The binder covered a broad surface of a GAD-related domain-containing protein from Pseudomonas, running across hydrophobic patches between helices, along exposed loops and strand edges, and out to the target's C-terminus.

Target sequence: MTGIYKADWMQALARNKQYGLSVPAVYTAPQEKYFTDSRIAELPKIIQPALAGLTFDDLVCQCLAIHFNLLPVMQDWLGCPVYFTLGWIDDGKNGMFKFGDPLIKSLLDGEPRSSVVNMHAWLTLPSMEIFDVTLSTTIAKVNNLPEGYGGVFSQHPDSLKGIAFKPMLLGEEFLIRSKLLRFE

Starting minibinder, 92 residues: MPRRKVKFARQNPKAVRLPGVEVEESDGAFEFDPDKMSSADEDDEDDPANKPFTKEEVEKNKASIVRVLKARAGPGAELEILVVRFKLRRRR

In silico complex, binder last:
């Protein structure tokens, strides 16, 4: 049986084709699991230098910027392609950052937008494991929690209970075409 | 030649807000300075910020995030997540 996340991720791949976006080459993972116990122990040593100069406040609601810039770091460290992934989080209710085709079409059609968007971003490995360094800190700061800063999701998302990562689009090209990423 | 500014859209904080929590909406794009993020340079391994979190610190972090996720999903929701924690160093 194909896992739930992998099936959703393949639908995101097809959605890229639907919208005329670049389709990343699908890399067959030589390993079923990249985030071994050894690599998980190394994560702070990879993440912290890559984010040096930032505070936790700089991560809050900044999933696009942070994961865009961590993509090459993760590819270099893991020695495999890593896929920038846009989507939302299913929490069993209305969802966090939930969006669908209407927003995608509106942004690609160039309609005026505020600098605030209802989307989430993370990284996906060829094993379908995910890497997310902003969601935990964003939840913690927005809700004034005493803990939660610096949390990282680094696992296969089908192992989560109570939430699901829902991929919708793949790759960085959408950010440029939608003007969610601009050079000025 | 002046450095170009890189601007990214921000997420709407209301999307993860618990009921009754007040948040200020961001009015502008996040101006991202690529020089803020270190490239692949390695930091001093003796820096206390590079030390692994204790088991107790990891569990506190998980419990806090699980609490927020349960509040969003409903009081009877069952949640299991695995997270790893890192710390950010103060450079300024």
């Amino acid at each position: 049986m194909t896992g739930i996340y992998k099936a959703d991720w393949m639908q995101a791949l097809a959605r890229n084709k639907q919208y005329g976006l670049s389709v990343p080459a699908v890399y067959t993972a030589p390993q079923e699991k990249y985030f071994t116990d050894s690599r998980i122990a190394e994560l702070p040593k990879i993440i912290q230098p890559a984010l040096a100069g930032l505070t936790f406040d700089d991560l809050v609601c900044q999933c696009l910027a942070i994961h865009f810039n961590l993509l090459p770091v993760m590819q270099d460290w893991l020695g495999c392609p890593v896929y920038f992934t846009l989507g939302w989080i299913d929490d069993g209710k209305n969802g966090m950052f939930k969006f669908g085709d209407p927003l995608i079409k509106s942004l690609l059609d160039g309609e005026p937008r505020s600098s605030v968007v209802n989307m989430h971003a993370w990284l996906t490995l060829p094993s379908m494991e995910i890497f997310d360094v902003t969601l935990s800190t964003t939840i913690a700061k927005v809700n004034n929690l005493p803990e939660g800063y610096g949390g990282v999701f680094s696992q296969h998302p089908d192992s989560l209970k109570g939430i699901a990562f829902k991929p919708m689009l793949l790759g960085e090209e959408f950010l440029i075409r939608s003007k969610l990423l601009r050079f000025e | 030649m002046p450095r170009r500014k890189v601007k990214f859209a921000r997420q709407n904080p209301k999307a993860v807000r618990l009921p009754g929590v007040e948040v200020e909406e961001s009015d502008g794009a996040f101006e991202f300075d690529p020089d803020k993020m270190s490239s692949a340079d390695e930091d001093d391994e003796d820096d206390p910020a590079n030390k692994p979190f204790t088991k107790e610190e990891v569990e506190k972090n998980k419990a806090s995030i699980v609490r927020v996720l349960k509040a969003r999903a409903g009081p009877g929701a069952e949640l299991e997540i695995l997270v790893v924690r890192f710390k950010l160093r103060r450079r300024r």

All structures here, and every gain, loss or tie, were computed rather than measured. Each trial added mutations to the template, meaning the best design up to that point. Mutations always refer to binder residues.

## Trial 1: positions 30 and 67

F30M+R67F ranked worse than the starting template and was dropped. The strand residue F30 had rested against target Q62, whereas methionine only grazed Q62 and D58. In the helix, R67 had brushed target L145 and P146, and phenylalanine found no steady partner. Either loss may have mattered.

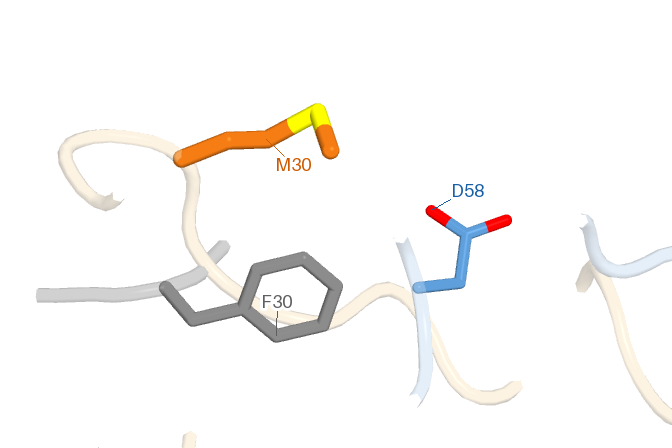
F30M near target D58, with the old binder laid onto the new pose, the old side chain gray, the new one orange and the target blue. The close-ups each come from a single predicted structure, whose polar contacts are dashed; only those that persist from model to model count as bonds in the text.

## Trial 2: positions 23 and 38

V23I+S38T left the ranking about level, so the template stood. The larger isoleucine turned a glancing loop contact with target V142 into closer packing, without evident benefit. Neither serine nor threonine at loop position 38 engaged the target steadily.

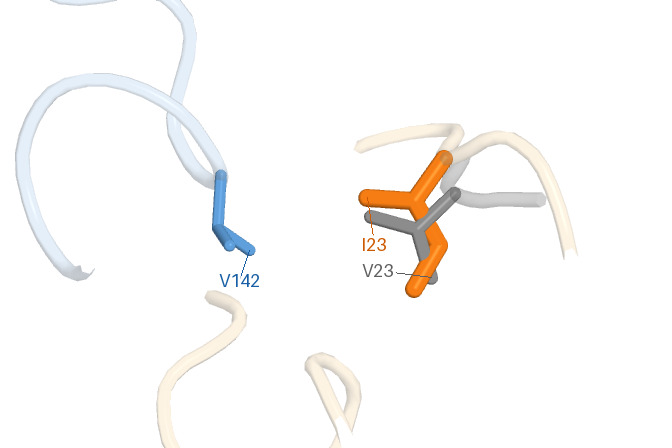
V23I beside target V142.

## Trial 3: positions 11 and 61

Q11M+N61H was neutral and was not kept. In its loop, methionine gave up glutamine's hydrogen bonds to target H120 and the M119 backbone but added packing against L64, V117 and M119, perhaps an even trade. In the helix, histidine preserved asparagine's contacts with target G148.

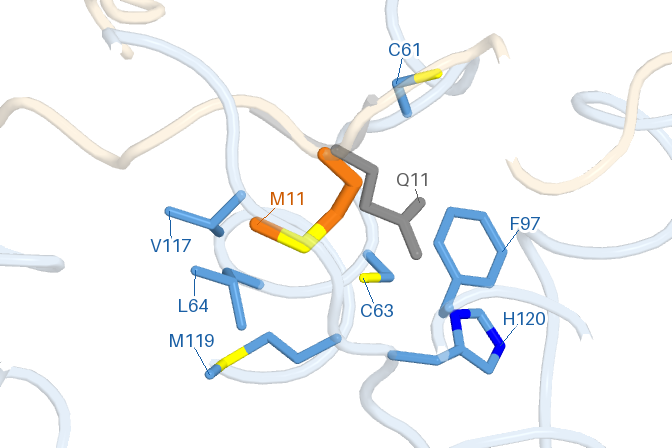
Q11M among target C61, L64, F97, V117, M119 and H120.

## Trial 4: positions 6 and 38

V6Q+S38G was favored by the calculation and became the template. On the first strand, glutamine retained valine's contact with target F183, and its longer, polar side chain hydrogen-bonded to N69. Binder G38 came lightly against target P49, A50 and A52, possibly because glycine let the loop bend closer. Either mutation could have supplied the gain.

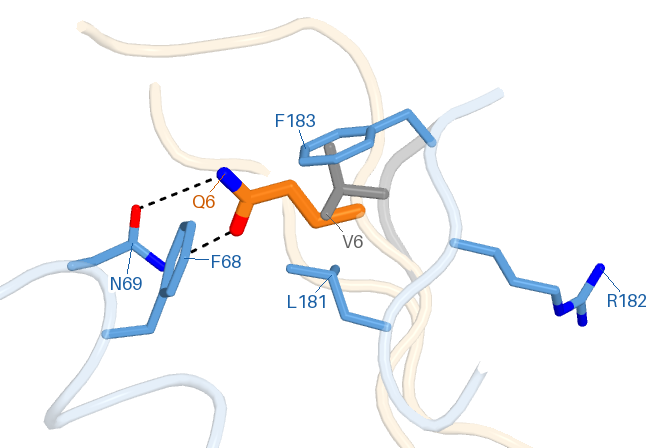
V6Q with target F68, N69 and L181 to F183.

## Trial 5: positions 3 and 18

R3I+L18M ranked about the same as the template, which stayed. Loop position 3 went from no steady contact to skimming target E184. Methionine reproduced leucine's packing and backbone hydrogen bond with target N143, as might be expected of a similarly sized nonpolar residue.

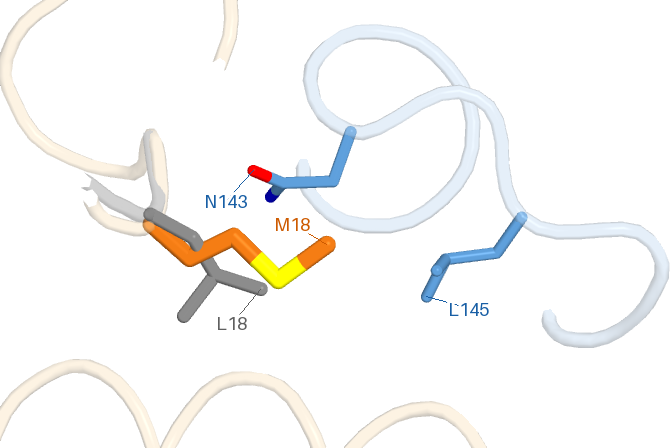
L18M near target N143 and L145.

## Trial 6: positions 3 and 10

R3L+R10N made little difference and was set aside. Position 3 remained clear of the target. At loop position 10, asparagine held the backbone hydrogen bond to target V117, lost that to S115 and bonded to Q62, suggesting that arginine's charge was dispensable.

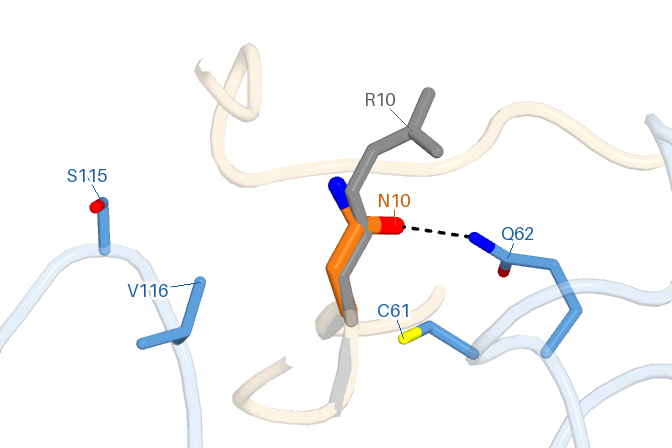
R10N with target C61, Q62, S115 and V116.

## Trial 7: positions 6 and 11

Q6L+Q11F was strongly disfavored and was discarded. The variant could not be placed reliably, so its contacts were unknown. Leucine could not replace Q6's hydrogen bond to target N69, nor phenylalanine Q11's bonds to target M119 and H120. Since flexible methionine had been tolerated at 11, the rigid ring's bulk was one plausible cause.

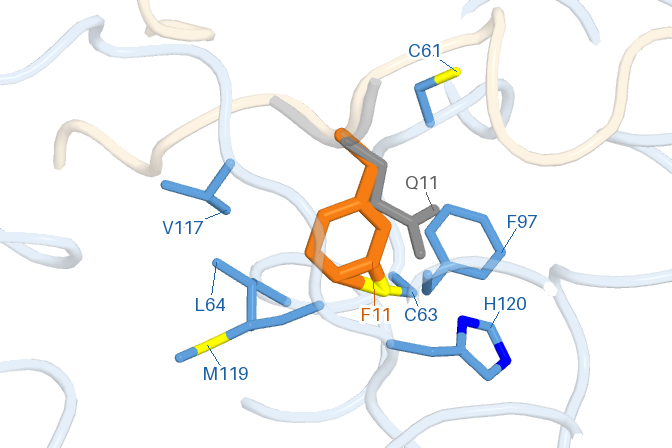
Q11F among target C61, C63, F97, M119 and H120.

## Trial 8: positions 32 and 89

The calculation disfavored F32P+R89M, leaving the template unchanged. F32 had covered target L54, A65, I66 and N69, while proline, generally a poor strand residue, scarcely reached A65. At loop position 89, a backbone hydrogen bond with target F56 gave way to contact with G53. Both changes could have contributed.

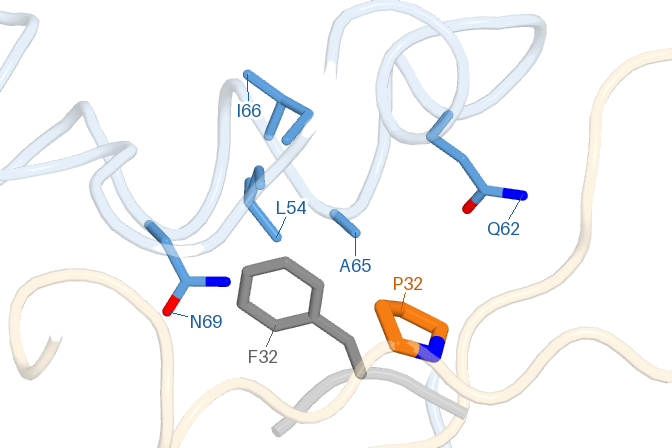
F32P facing target L54, A65, I66 and N69.

## Trial 9: positions 38 and 72

G38S+R72N ranked worse and was not carried forward. From the helix, R72 had formed a salt bridge with target D91, bonded to the G95 backbone and lain against M96. Short, uncharged asparagine lost these interactions, though it still touched D91 and made a backbone hydrogen bond to K93. The restored serine met target A50, and its share in the decline was not separable.

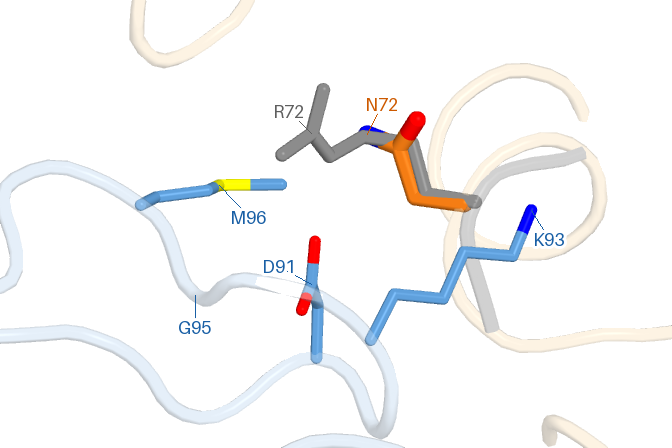
R72N with target D91, K93, G95 and M96.

## Trial 10: positions 61 and 85

N61S+R85F ranked better, and both mutations entered the template. Arginine at loop position 85 had made only marginal contact, but phenylalanine lay along target G148 to G151, a glycine-rich stretch whose exposed backbone can suit a flat ring. Serine lost N61's hydrogen bonds to that stretch. The ring seemed the likelier source of the gain, although it was never tested alone.

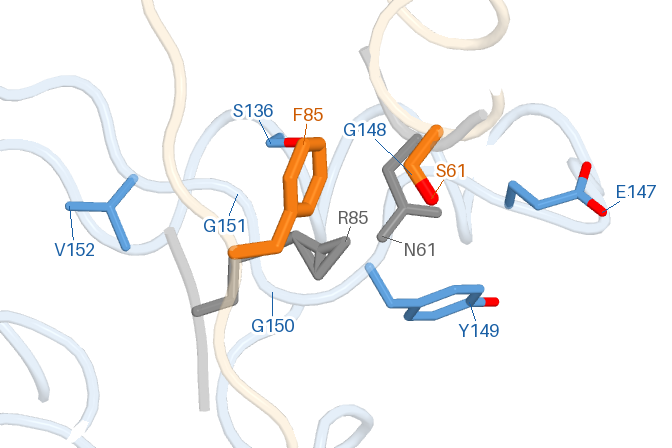
N61S+R85F around target S136 and E147 to V152.

## Trial 11: positions 18 and 80

L18Q+E80D was neither favored nor disfavored, and the template remained. These loop positions kept their backbone hydrogen bonds, to target N143 and K161 respectively. The shorter aspartate lost the salt bridge with K161 at no apparent cost.

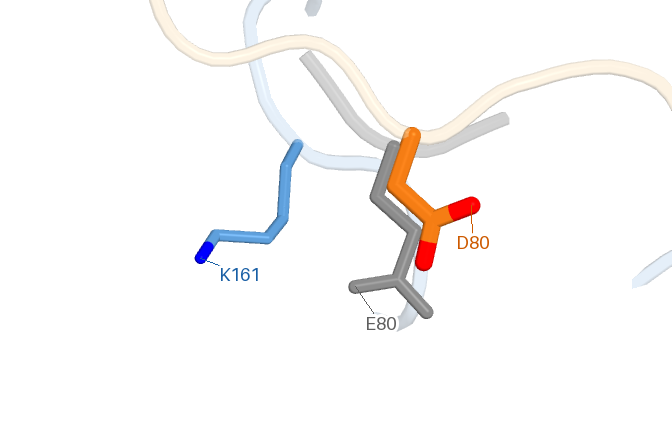
E80D beside target K161.

## Trial 12: positions 61 and 83

The calculation favored S61N+V83L, making it the new template. Asparagine, back at 61, regained its hydrogen bond to the target G148 backbone and pressed against E147 and G148. Leucine at loop position 83 met the same target residues as valine, G151 to F153. The restored bond or a fuller hydrophobic fit might explain the result.

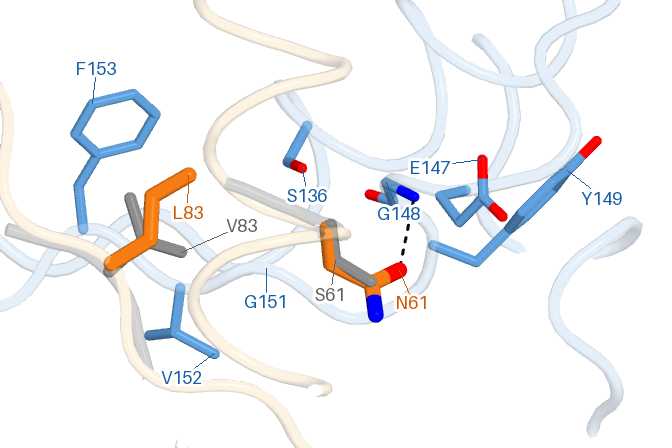
S61N+V83L near target E147, G148 and G151 to F153.

## Trial 13: positions 17 and 78

R17K+E78P roughly tied with the template and was not adopted. Before and after, position 17 only skirted target V142 and N143, and position 78 target K161 and G162. Their peripheral place in loops probably explained the tolerance.

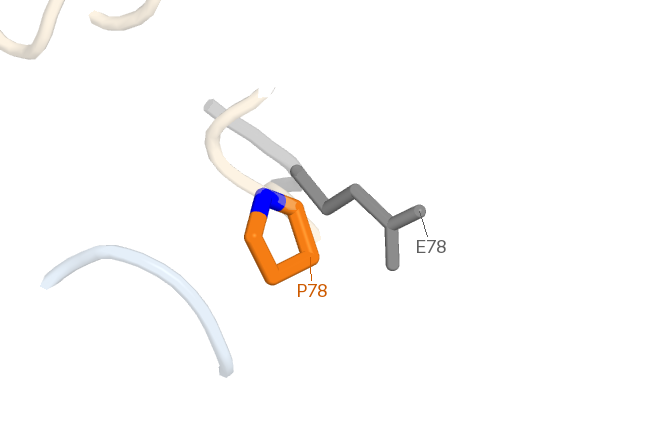
E78P, with no target residue close enough to draw.

## Trial 14: positions 79 and 80

L79I+E80D had no clear effect on the ranking, so neither mutation was kept. Isoleucine sat against target G162 as leucine had, and aspartate preserved the packing and backbone hydrogen bond with target K161. Both swaps conserved side-chain character.

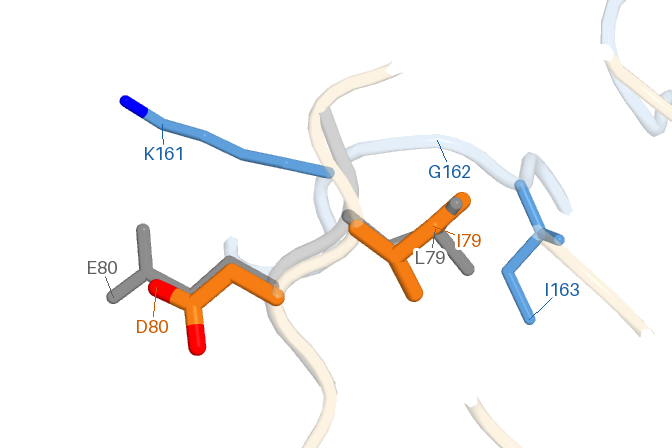
L79I+E80D along target K161, G162 and I163.

## Trial 15: positions 11 and 84

Q11E+V84L ranked far worse and was dropped. No dependable complex emerged to explain why. Glutamate may have buried a charge among target C61, C63 and F97 while removing glutamine's hydrogen-bond donor. Leucine may also have disturbed the fit of loop position 84, where valine had touched target I40 and paired its backbone with V152.

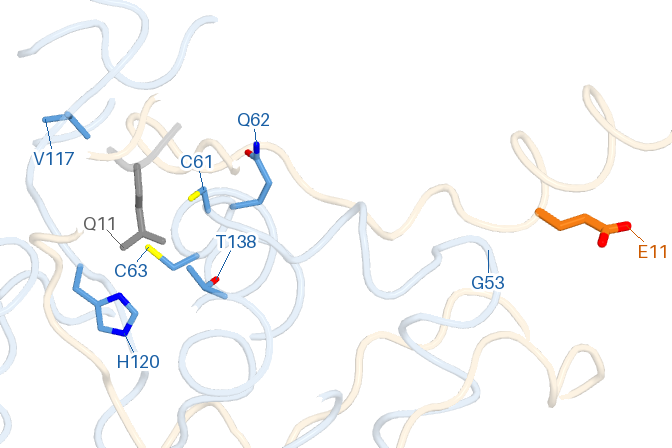
Q11E laid onto the earlier design's pose, near target C61, Q62, C63, V117 and H120.

## Trial 16: positions 4 and 86

R4D+F86Y was heavily disfavored, and the template stood. The variant's placement was too uncertain to assign contacts. F86 had reached from a loop into a largely hydrophobic pocket lined by target I47, L51, F56, V133 and V152, where a hydroxyl might lack room or a partner. The charge reversal at position 4, previously against target F183, could also have hurt.

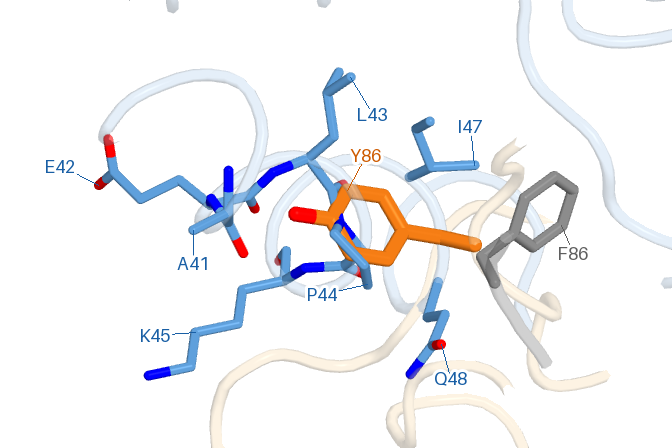
F86Y laid onto the earlier design's pose, near target L43, P44, I47 and Q48.

## Trial 17: positions 85 and 87

F85Q+K87L ranked worse and was set aside. The ring's packing along target G148 to G151 disappeared, and glutamine instead contacted I40 and V152. Position 87 exchanged its backbone hydrogen bond to target Q48 for contacts with G150 and V152. These new partners had belonged to binder V84 and F86, suggesting that the loop had slipped by a residue.

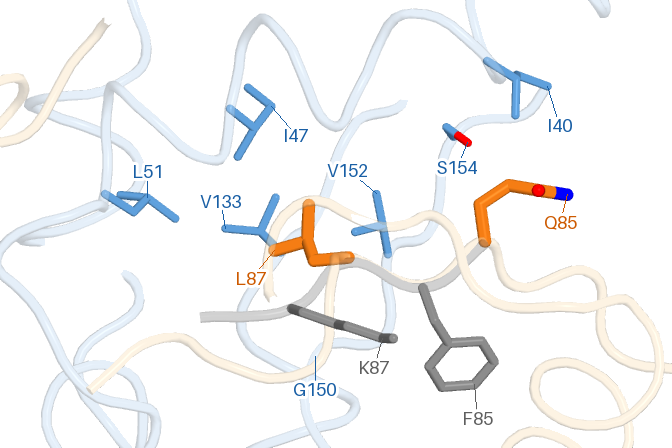
F85Q+K87L near target I40, G150 and V152, with the old binder laid onto the new pose.

## Trial 18: positions 16 and 79

V16K+L79T was disfavored by the calculation and was not retained. The loop residue V16 had nestled among target M96, F97, I139 and V142. Lysine kept most of these neighbours and reached L135 and T138, but probably paid for bringing a charge into nonpolar surroundings. Threonine at 79 also loosened the contact with target G162.

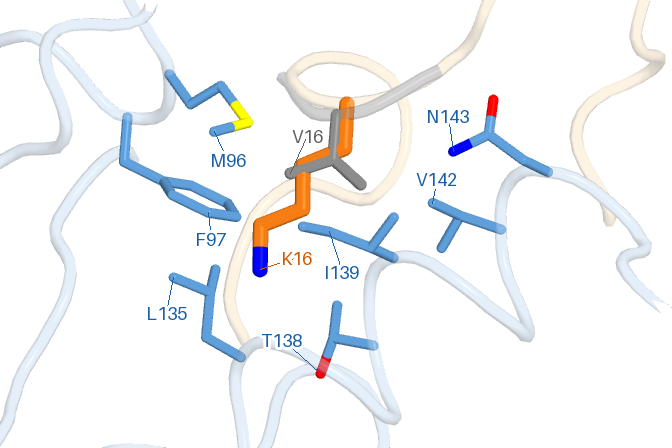
V16K among target M96, F97, L135, T138, I139 and V142.

## The resulting design

The best design overall came from trial 12. It carried V6Q+S38G+V83L+R85F, with position 61 returned to asparagine, and ranked far better than the start, with a confidently predicted interface.

Final sequence: MPRRKQKFARQNPKAVRLPGVEVEESDGAFEFDPDKMGSADEDDEDDPANKPFTKEEVEKNKASIVRVLKARAGPGAELEILLVFFKLRRRR

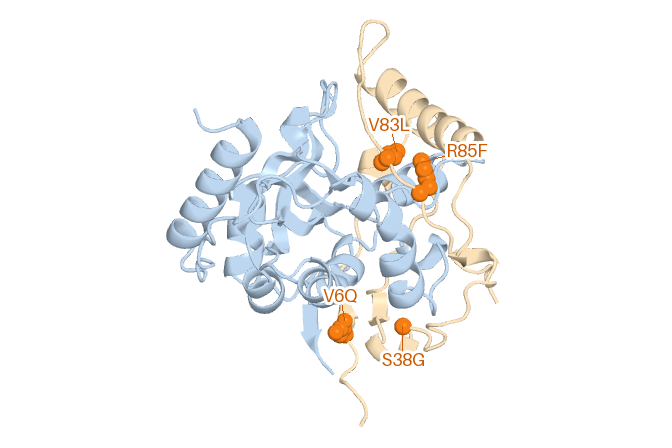
The final complex, with the target pale blue, the binder pale orange and side chains that differ from the start as orange spheres.

## What the target wanted

The predictions favored a hydrophobic binder loop from 83 to 88: L83 and V84 around target V152, an aromatic ring at 85 over the glycine-rich stretch, F86 in the pocket and L88 against target L51 and F56. They also favored aromatic residues at binder positions 30 and 32, a small nonpolar one at 16 and glycine at 38. Binder F8 lay against target L64, A65, F68 and L181 but was never varied.

The preferred polar side chains had specific partners: binder Q6 with target N69, N61 with the target G148 backbone, R72 with target D91, and Q11 with target M119 and H120, although methionine also served at 11. Peripheral positions and those held largely through the backbone, such as 3, 10, 17, 18, 78 and 80, accepted the substitutions tried.

Because mutations came in pairs, these individual preferences remained inferences. The predictions argued most strongly against variants with a ring or negative charge at 11 or a hydroxyl on the ring at 86, and also against those with a charge at 16, proline at 32, a short neutral residue at 72 or glutamine at 85.